Engineer: Which surface of the target does the binder cover?

Analyst: A helical stretch and the neighbouring strands of a stress-response A/B barrel domain-containing protein from Pseudomonadota. The binder is a nanobody. All structures and binding outcomes here are computed predictions, with nothing measured.

Engineer: The target sequence is: MIHHLVLWQVRDDVADKAATLAEFKQRLEALIPLIPEIRLLRVGINELEGPTASDIALISSFNSWDDLDAYQNHPAHQEVVAFVKGVASERRAVDWAD

The starting nanobody is: EVQLQESGGGLVQAGGSLRLSCAASGRFFDLHSVGWFRQAPGKEREFVAEIEGFFDDTYYADSVKGRFTISRDNAKNTVYLQMNSLKPEDTAVYYCAAMFGDRRRYKYWGQGTQVTVSS

Modelled complex:
């Protein structure tokens, strides 16, 4: 099982941060019915205060590294990444197997 | 599907400059990380430079740092490698490669272009 965790920050200059986060979450979750390699996909919008908080998180799982690569290269996922590139100011990722 | 074609290779004297181009077809090429690799006769393929697809951060092998510059022109779907202060040790076939995502698993490869640096 491969786990893919991503944290993002949204740019400070977006017009409506709450609406942007809602759209971000909705676009990620819409991938579930489109990409059969996804075993788990959950999106959390941050409720933590303070300087170490990120804005939004993805928790996802795949059966193999090849399935993660198929997810990454899927056209529907690339559409979401195009949106994310327009609103994100920071991205951190951790991938691991267990 | 991404297809890549290198150009700009050739023969140059030591101390000279060349600019390699990696022209691409395919949607979302501007979101792909693009790397340059090189392979000299009898050696393994080695990393040269990368421009990361999300934030356009650049990375260089120590042997080329300060002499080579990677850049991207998204309007032309093209990535460049400007090679200055060339040395005979830079002689190799240069390949561009592309990947989408966080892993260094370059999925798409060009056919290569020969760079020869004469002393």
């Amino acid at each position: 099982m491969i786990h893919h965790l991503v944290l993002w920050q949204v740019r400070d200059d977006v017009a409506d941060k709450a609406a942007t986060l809602a759209e971000f979450k909705q676009r990620l979750e819409a991938l579930i019915p489109l990409i059969p390699e996804i075993r788990l996909l959950r999106v959390g919008i941050n409720e933590l205060e303070g300087p170490t908080a990120s804005d939004i998180a993805l928790i996802s799982s795949f059966n193999s590294w090849d399935d993660l690569d198929a997810y990454q290269n899927h056209p529907a996922h690339q559409e979401v990444v195009a949106f994310v590139k327009g609103v994100a100011s920071e991205r951190r990722a951790v991938d691991w197997a267990d | 599907e991404v297809q890549l074609q290198e150009s700009g290779g050739g023969l140059v004297q030591a101390g000279g400059s060349l600019r390699l181009s990696c022209a691409a077809s395919g949607r979302f090429f501007d979101l792909h990380s693009v790397g340059w690799f090189r392979q000299a006769p009898g050696k393994e393929r080695e990393f040269v430079a990368e421009i990361e697809g999300f934030f356009d951060d650049t990375y260089y092998a120590d042997s080329v740092k300060g002499r080579f510059t990677i850049s991207r022109d998204n309007a032309k779907n093209t990535v460049y490698l400007q090679m200055n202060s060339l040395k005979p040790e830079d002689t190799a076939v240069y390949y561009c490669a592309a990947m989408f995502g966080d892993r260094r698993r370059y999925k798409y490869w060009g056919q290569g272009t020969q760079v020869t640096v004469s002393s």

Numbering is sequential along each chain, with no antibody scheme. Substitutions are always in the binder, and each variant builds on the incumbent, the best design so far.

In CDR1, Phe28 rests on target Gln78, Glu79 and Ala82. In CDR3, Arg103 lies against target Trp65 and pairs with Asp69. What happens to binding with F28T and R103H?

Analyst: It likely drops sharply, and no reliable pose emerges. Losing an aromatic surface, a salt bridge or both could be responsible.

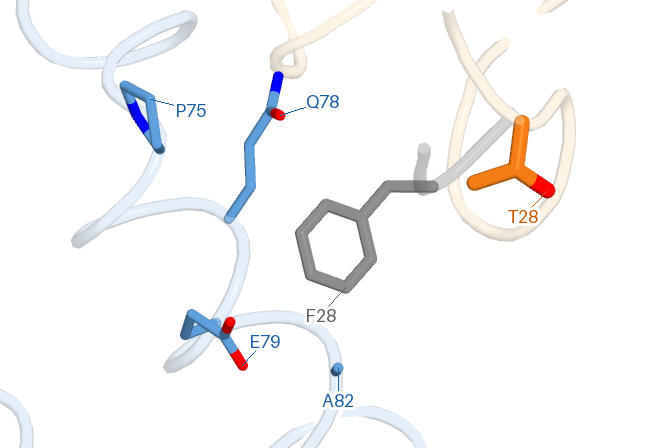
F28T on the incumbent's pose near target Gln78, Glu79 and Ala82, with the old side chain gray, the new orange and the target blue. In every panel, a dashed line is a polar contact in that particular model; a bond that most other predictions lack is treated as absent in the text.

Engineer: His32 in CDR1 grazes target Gln78, and Tyr108 in CDR3 grazes target Asn73. How does the H32Q, Y108F variant bind?

Analyst: Far more weakly than the incumbent, by prediction, with no dependable pose. Such marginal contacts don't explain the loss.

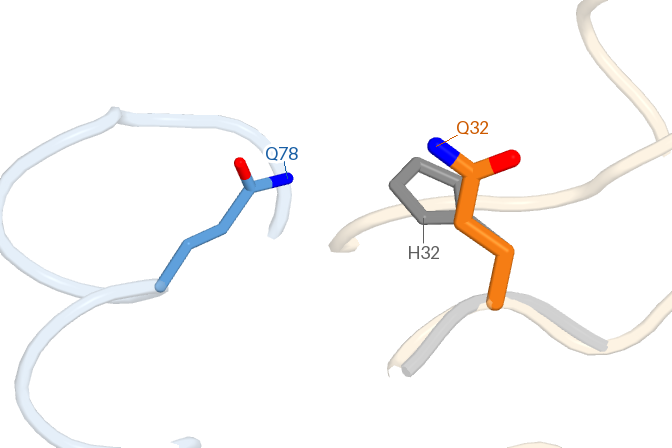
H32Q on the incumbent's pose beside target Gln78.

Engineer: Phe54 in CDR2 covers target Val81, Val84, Lys85, Ala88 and Arg91. What's the verdict on F54M with R103T, which replaces the arginine at target Trp65 and Asp69?

Analyst: Favourable: predicted binding improves, making this the incumbent. Met54 keeps Val81, Val84 and Lys85, while Thr103 meets target Gln72. Flexible methionine may suit that largely nonpolar patch, though either substitution could supply the gain.

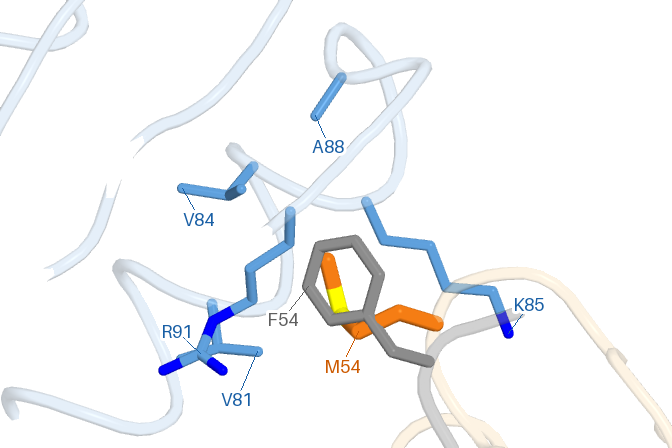
F54M among target Val81, Val84, Lys85, Ala88 and Arg91.

Engineer: In CDR1, Asp30 makes a backbone hydrogen bond with target Lys85, and Leu31 sits against target Val81, Ala82 and Lys85. True or false: D30E with L31I would favour binding.

Analyst: False; the pair is predicted to disfavour it strongly, leaving the pose uncertain. A longer acid or a branch nearer the backbone might disturb the loop.

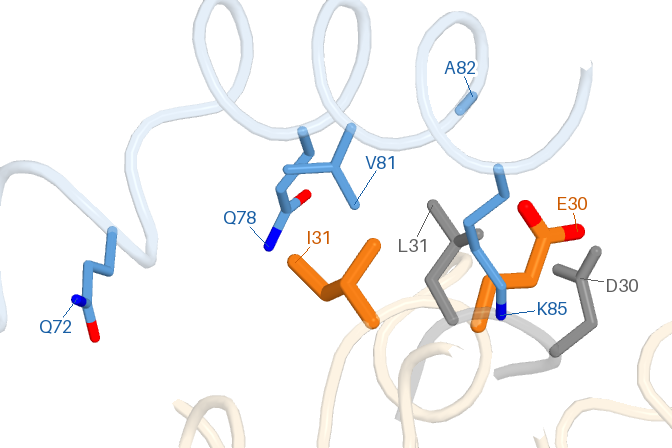
D30E and L31I near target Val81, Ala82 and Lys85.

Engineer: Gly53 in CDR2 also has a backbone hydrogen bond with target Lys85, while Tyr108 now has no lasting contact. How do G53T and Y108H affect the binder?

Analyst: It probably underperforms the incumbent by far, and has no trustworthy pose. Glycine may allow a backbone shape that threonine resists, but His108 could also matter.

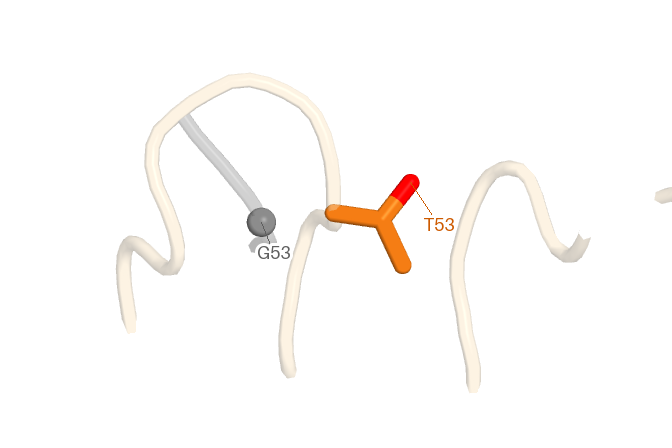
G53T, with no target residue close enough to draw.

Engineer: His32 now makes no stable contact, and Lys107 in CDR3 pairs with target Asp69. Should H32Y with K107R keep, gain or lose binding?

Analyst: It is likely to gain, and becomes the incumbent. Tyr32 hydrogen-bonds to target Gln78, while Arg107 keeps the salt bridge and also lies against target Asn73. Both larger side chains plausibly help by reaching further.

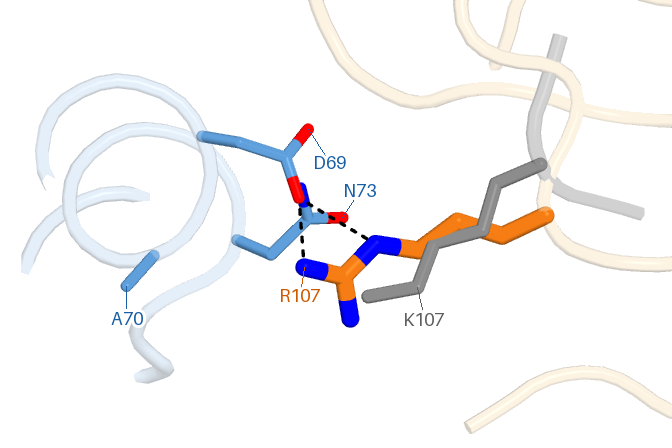
K107R beside target Asp69, Ala70 and Asn73.

Engineer: Asp30 and Gly53 both hold target Lys85 through backbone hydrogen bonds. What happens with D30S and G53M?

Analyst: Binding likely falls steeply, with no credible pose. Even a backbone contact may depend on how the side chain shapes its loop.

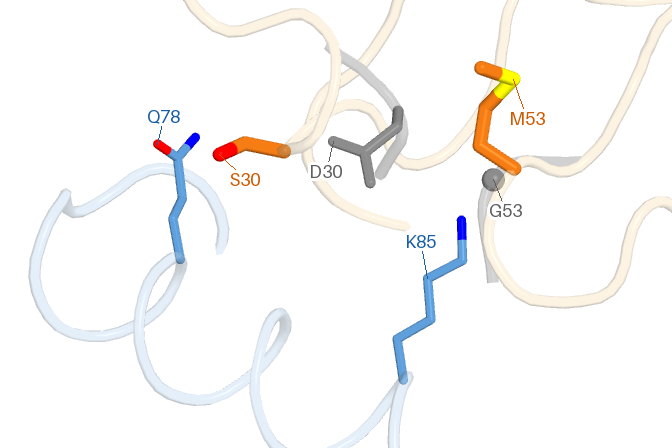
D30S and G53M on the incumbent's pose near target Gln78 and Lys85.

Engineer: In CDR3, Phe100 rests on target Gln78 and Val81, and Asp102 pairs with target Arg91 near the like-charged Asp95. How does the F100L, D102S variant compare?

Analyst: It is predicted to bind much more weakly. Leu100 keeps only Gln78, and Ser102 offers Arg91 just a hydrogen bond. The lost packing and charge pairing may outweigh any relief from repulsion.

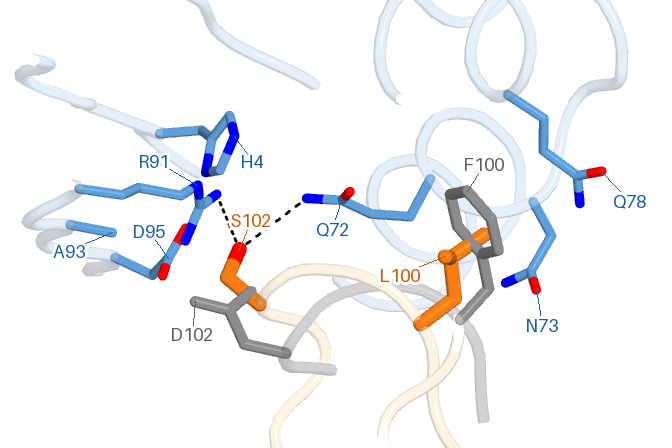
F100L and D102S near target Gln78, Arg91 and Asp95.

Engineer: Tyr32 hydrogen-bonds to target Gln78, and Thr103 touches target Gln72. What's the verdict on Y32M with T103A?

Analyst: Unfavourable, with much weaker predicted binding. Met32, lacking the hydroxyl, has no lasting partner, though Ala103 makes a backbone hydrogen bond with Gln72. Binder Phe28 and Phe100 lose target Ala82 and Val81 respectively, which new CDR3 contacts apparently cannot offset.

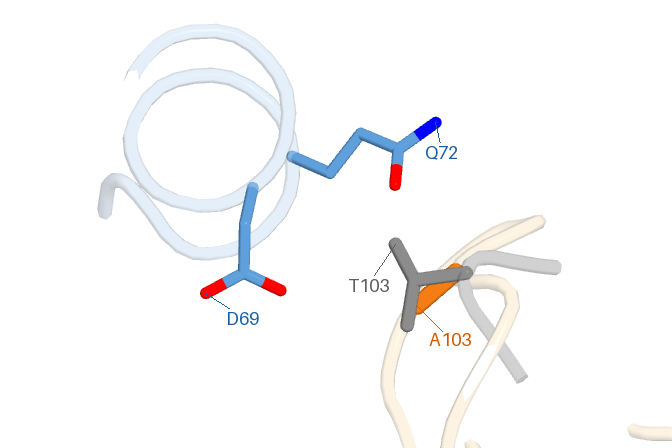
T103A beside target Asp69 and Gln72.

Engineer: Phe55 in CDR2 spans target Ala88, Ser89, Glu90 and Arg91, and Asp102 pairs with that same arginine. True or false: F55K with D102M would favour binding.

Analyst: False; predicted binding suffers greatly. Lys55 finds no stable contact, Met102 merely leans on Arg91, and both backbone bonds to target Lys85 vanish. The strand seems to suit a flat ring, and Arg91 an acid.

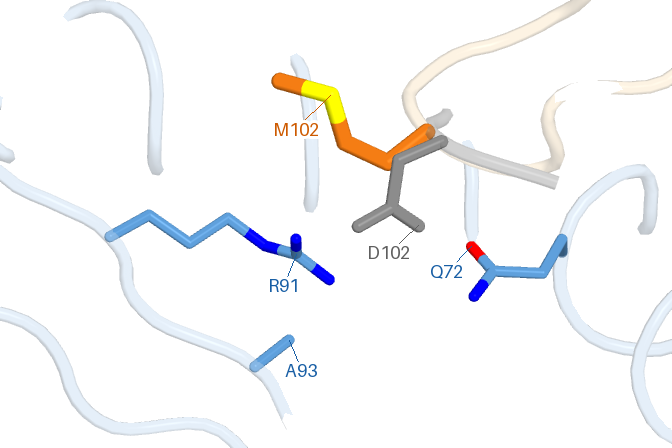
D102M near target Gln72, Arg91 and Ala93.

Engineer: Arg27 in CDR1 pairs with target Glu79, and Leu31 contacts target Val81, Ala82 and Lys85. How do R27T and L31I affect the binder?

Analyst: It probably outperforms the incumbent, which it replaces. Thr27 has no regular partner, so that salt bridge looks dispensable. Ile31 trades Lys85 for Gln78, while binder Phe100 gains target Asn73 and His77, and binder Asp102 reaches target His4. The interface may settle more snugly. This also casts suspicion on D30E in the earlier L31I pairing, although the background differs.

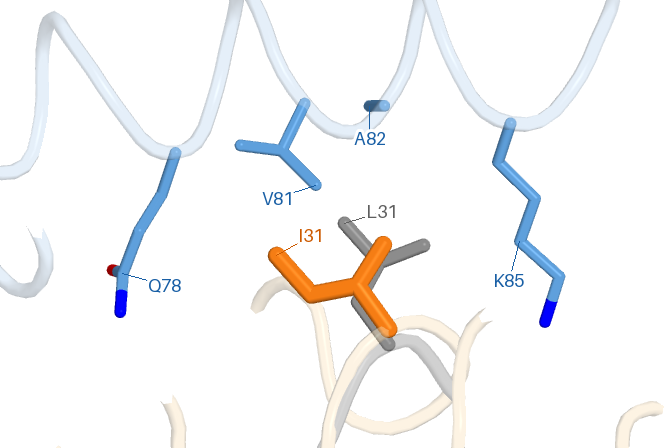
L31I against target Gln78, Val81, Ala82 and Lys85.

Engineer: Phe28 covers target Gln78, Glu79 and Ala82, and Ile31 meets target Gln78, Val81 and Ala82. Should F28D with I31V keep, gain or lose binding?

Analyst: It is likely to lose heavily, and no clear pose forms. Both shrink the nonpolar surface, and Asp28 could repel Glu79.

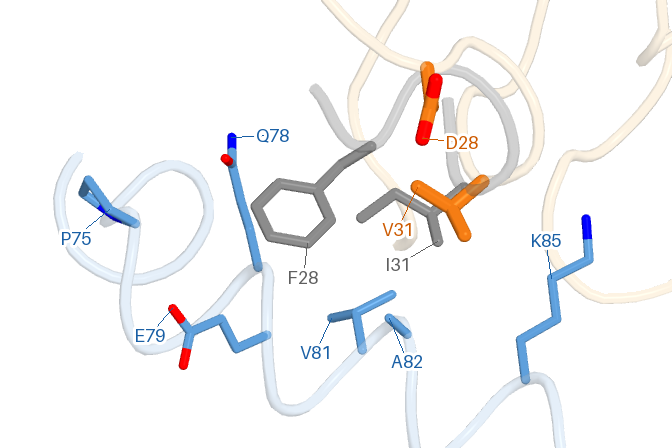
F28D and I31V near target Glu79, Val81 and Ala82.

Engineer: Thr103 now hydrogen-bonds to target Asp69, and Phe28 still lies on the helix around target Glu79. What happens with F28N and T103H?

Analyst: Binding likely goes far down. Asn28 only brushes target Ala82, and His103 only brushes Asp69 and Gln72. The bonds from binder Phe100 to target Asn73 and binder Asp102 to target His4 also disappear, suggesting a looser fit.

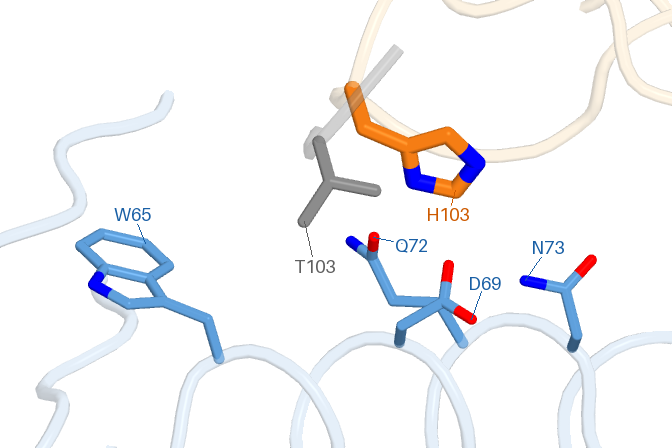
T103H near target Trp65, Asp69, Gln72 and Asn73.

Engineer: Phe100 rests on target Gln72, His77 and Val81, with a backbone bond to Asn73. How does binding compare with F100H plus F28V, which replaces the ring at target Gln78, Glu79 and Ala82?

Analyst: It is predicted to be far weaker, with the pose unresolved. Valine is smaller and histidine more polar, so both patches probably lose hydrophobic cover.

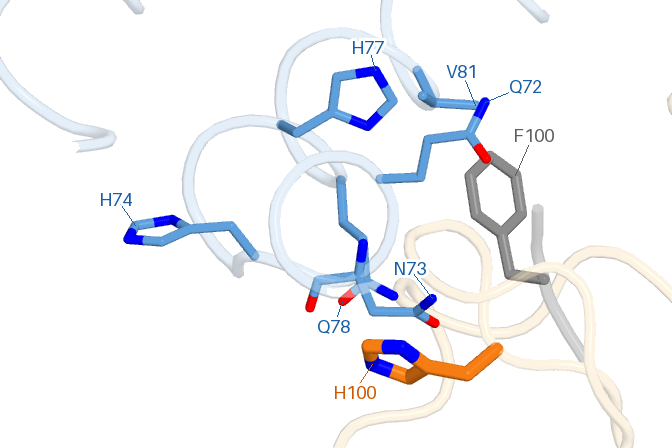
F100H on the incumbent's pose near target Gln72, His77 and Val81.

Engineer: Gly53 bonds to target Lys85, and Phe100 occupies the patch by target His77 and Val81. What's the verdict on G53E with F100S?

Analyst: Unfavourable: predicted binding is much weaker, without a convincing pose. Serine cannot fill a ring's space, and position 53 may tolerate no side chain, even one that could attract lysine.

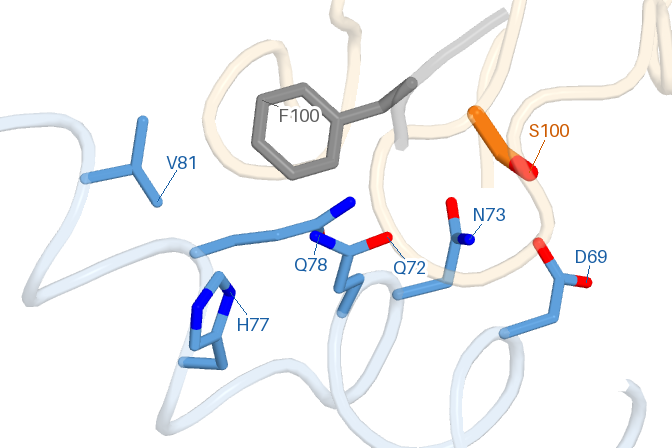
F100S on the incumbent's pose near target Gln72, His77 and Val81.

Engineer: Take Phe28, against target Gln78, Glu79 and Ala82, and Thr103, bonded to target Asp69. True or false: F28N with T103R would favour binding.

Analyst: False; it is expected to disfavour binding. Asn28 again just grazes Ala82. Arg103 lies against Asp69 and pairs with target Asp66, which binder Arg105 loses. The setback is smaller than with F28N and T103H, suggesting that this acidic patch prefers arginine to histidine.

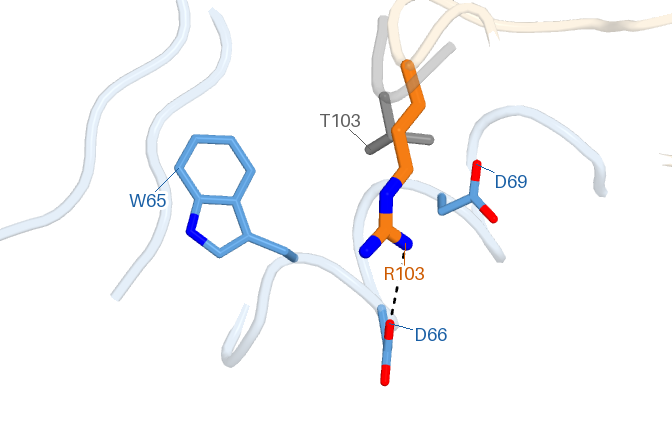
T103R beside target Trp65, Asp66 and Asp69.

Engineer: Phe55 covers target Ala88 through Arg91, and Arg107 engages target Asp69 and Asn73. How do F55S and R107K affect the binder?

Analyst: It probably falls far short of the incumbent, and its pose is unreliable. Lys107 served in earlier designs, so the missing ring is the likelier cause.

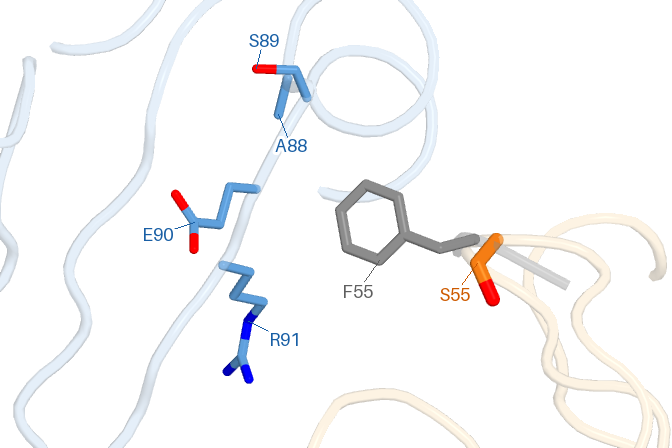
F55S beside target Ala88, Ser89, Glu90 and Arg91.

Engineer: Asp30 has its backbone bond to target Lys85, and Gly101 in CDR3 skims target Gln72. Should D30Q with G101S keep, gain or lose binding?

Analyst: It is likely to lose substantially. Gln30 preserves the bond, but Ser101 has no lasting contact, and its neighbours lose hydrogen bonds to target His4, Gln72 and Asn73. Replacing glycine may reshape CDR3, though the lost charge could contribute.

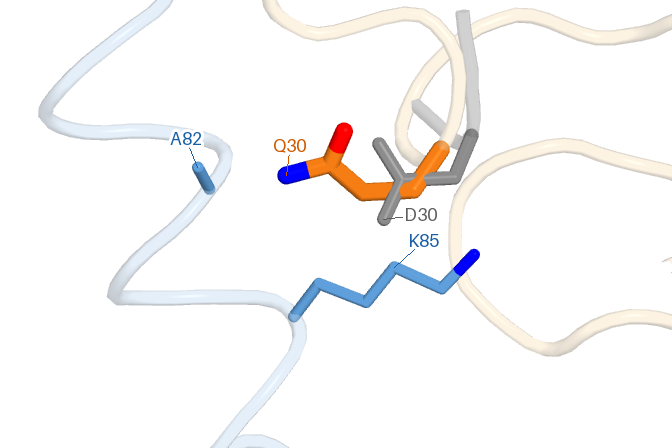
D30Q near target Ala82 and Lys85.

Engineer: Met54 touches target Val84 and Lys85. Asp102 bonds to target His4 and Gln72 and pairs with Arg91, close to Asp95. What happens with M54E and D102R?

Analyst: Binding likely drops a long way. Glu54 pairs with Arg91, while Arg102 turns to target Trp65, Leu68 and Asp69, and binder Thr103 loses its bond to Asp69. The new salt bridges apparently cannot replace the original packing and hydrogen bonds.

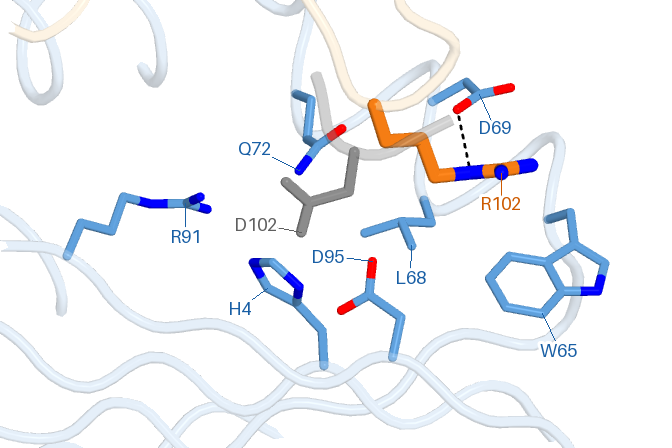
D102R among target His4, Trp65, Leu68, Asp69 and Arg91.

Engineer: Which design comes out best overall?

Analyst: The one carrying R27T, L31I, H32Y, F54M, R103T and K107R. Its predicted binding is far better than at the start, and its modelled interface is confident.

Its sequence is: EVQLQESGGGLVQAGGSLRLSCAASGTFFDIYSVGWFRQAPGKEREFVAEIEGMFDDTYYADSVKGRFTISRDNAKNTVYLQMNSLKPEDTAVYYCAAMFGDTRRYRYWGQGTQVTVSS

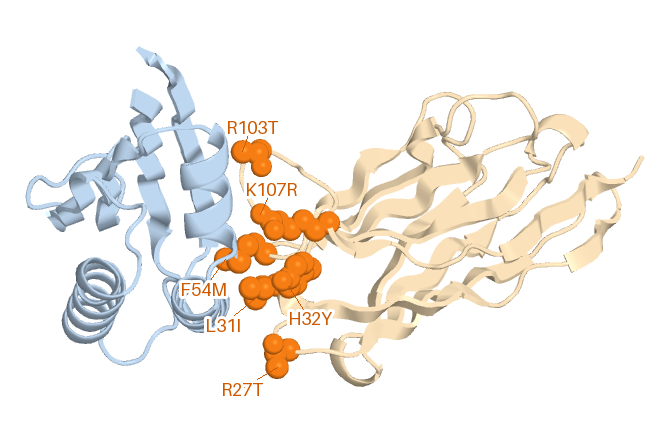
The final complex, with the target pale blue, the binder pale orange and the changed side chains as orange spheres.

Engineer: What does this target want from a binder?

Analyst: The predictions favour hydrophobic cover on the helix from target Gln72 to Lys85, supplied by binder Phe28, Ile31, Met54 and Phe100, with binder Phe55 over the adjoining strand. They favour keeping binder Asp30 and Gly53 for the backbone bonds to target Lys85, and binder Tyr32 for its hydrogen bond to target Gln78.

In CDR3, they favour an acid at 102 facing target Arg91 and His4, a small hydroxyl at 103 for target Asp69, and arginines at 105 and 107 for the target's Asp66 and Asp69 patch.

Since substitutions come in pairs, individual roles remain inferences. Still, the predictions argue against shrinking or polarising the three phenylalanines, adding side chains at glycines 53 and 101, or giving up close packing for extra salt bridges.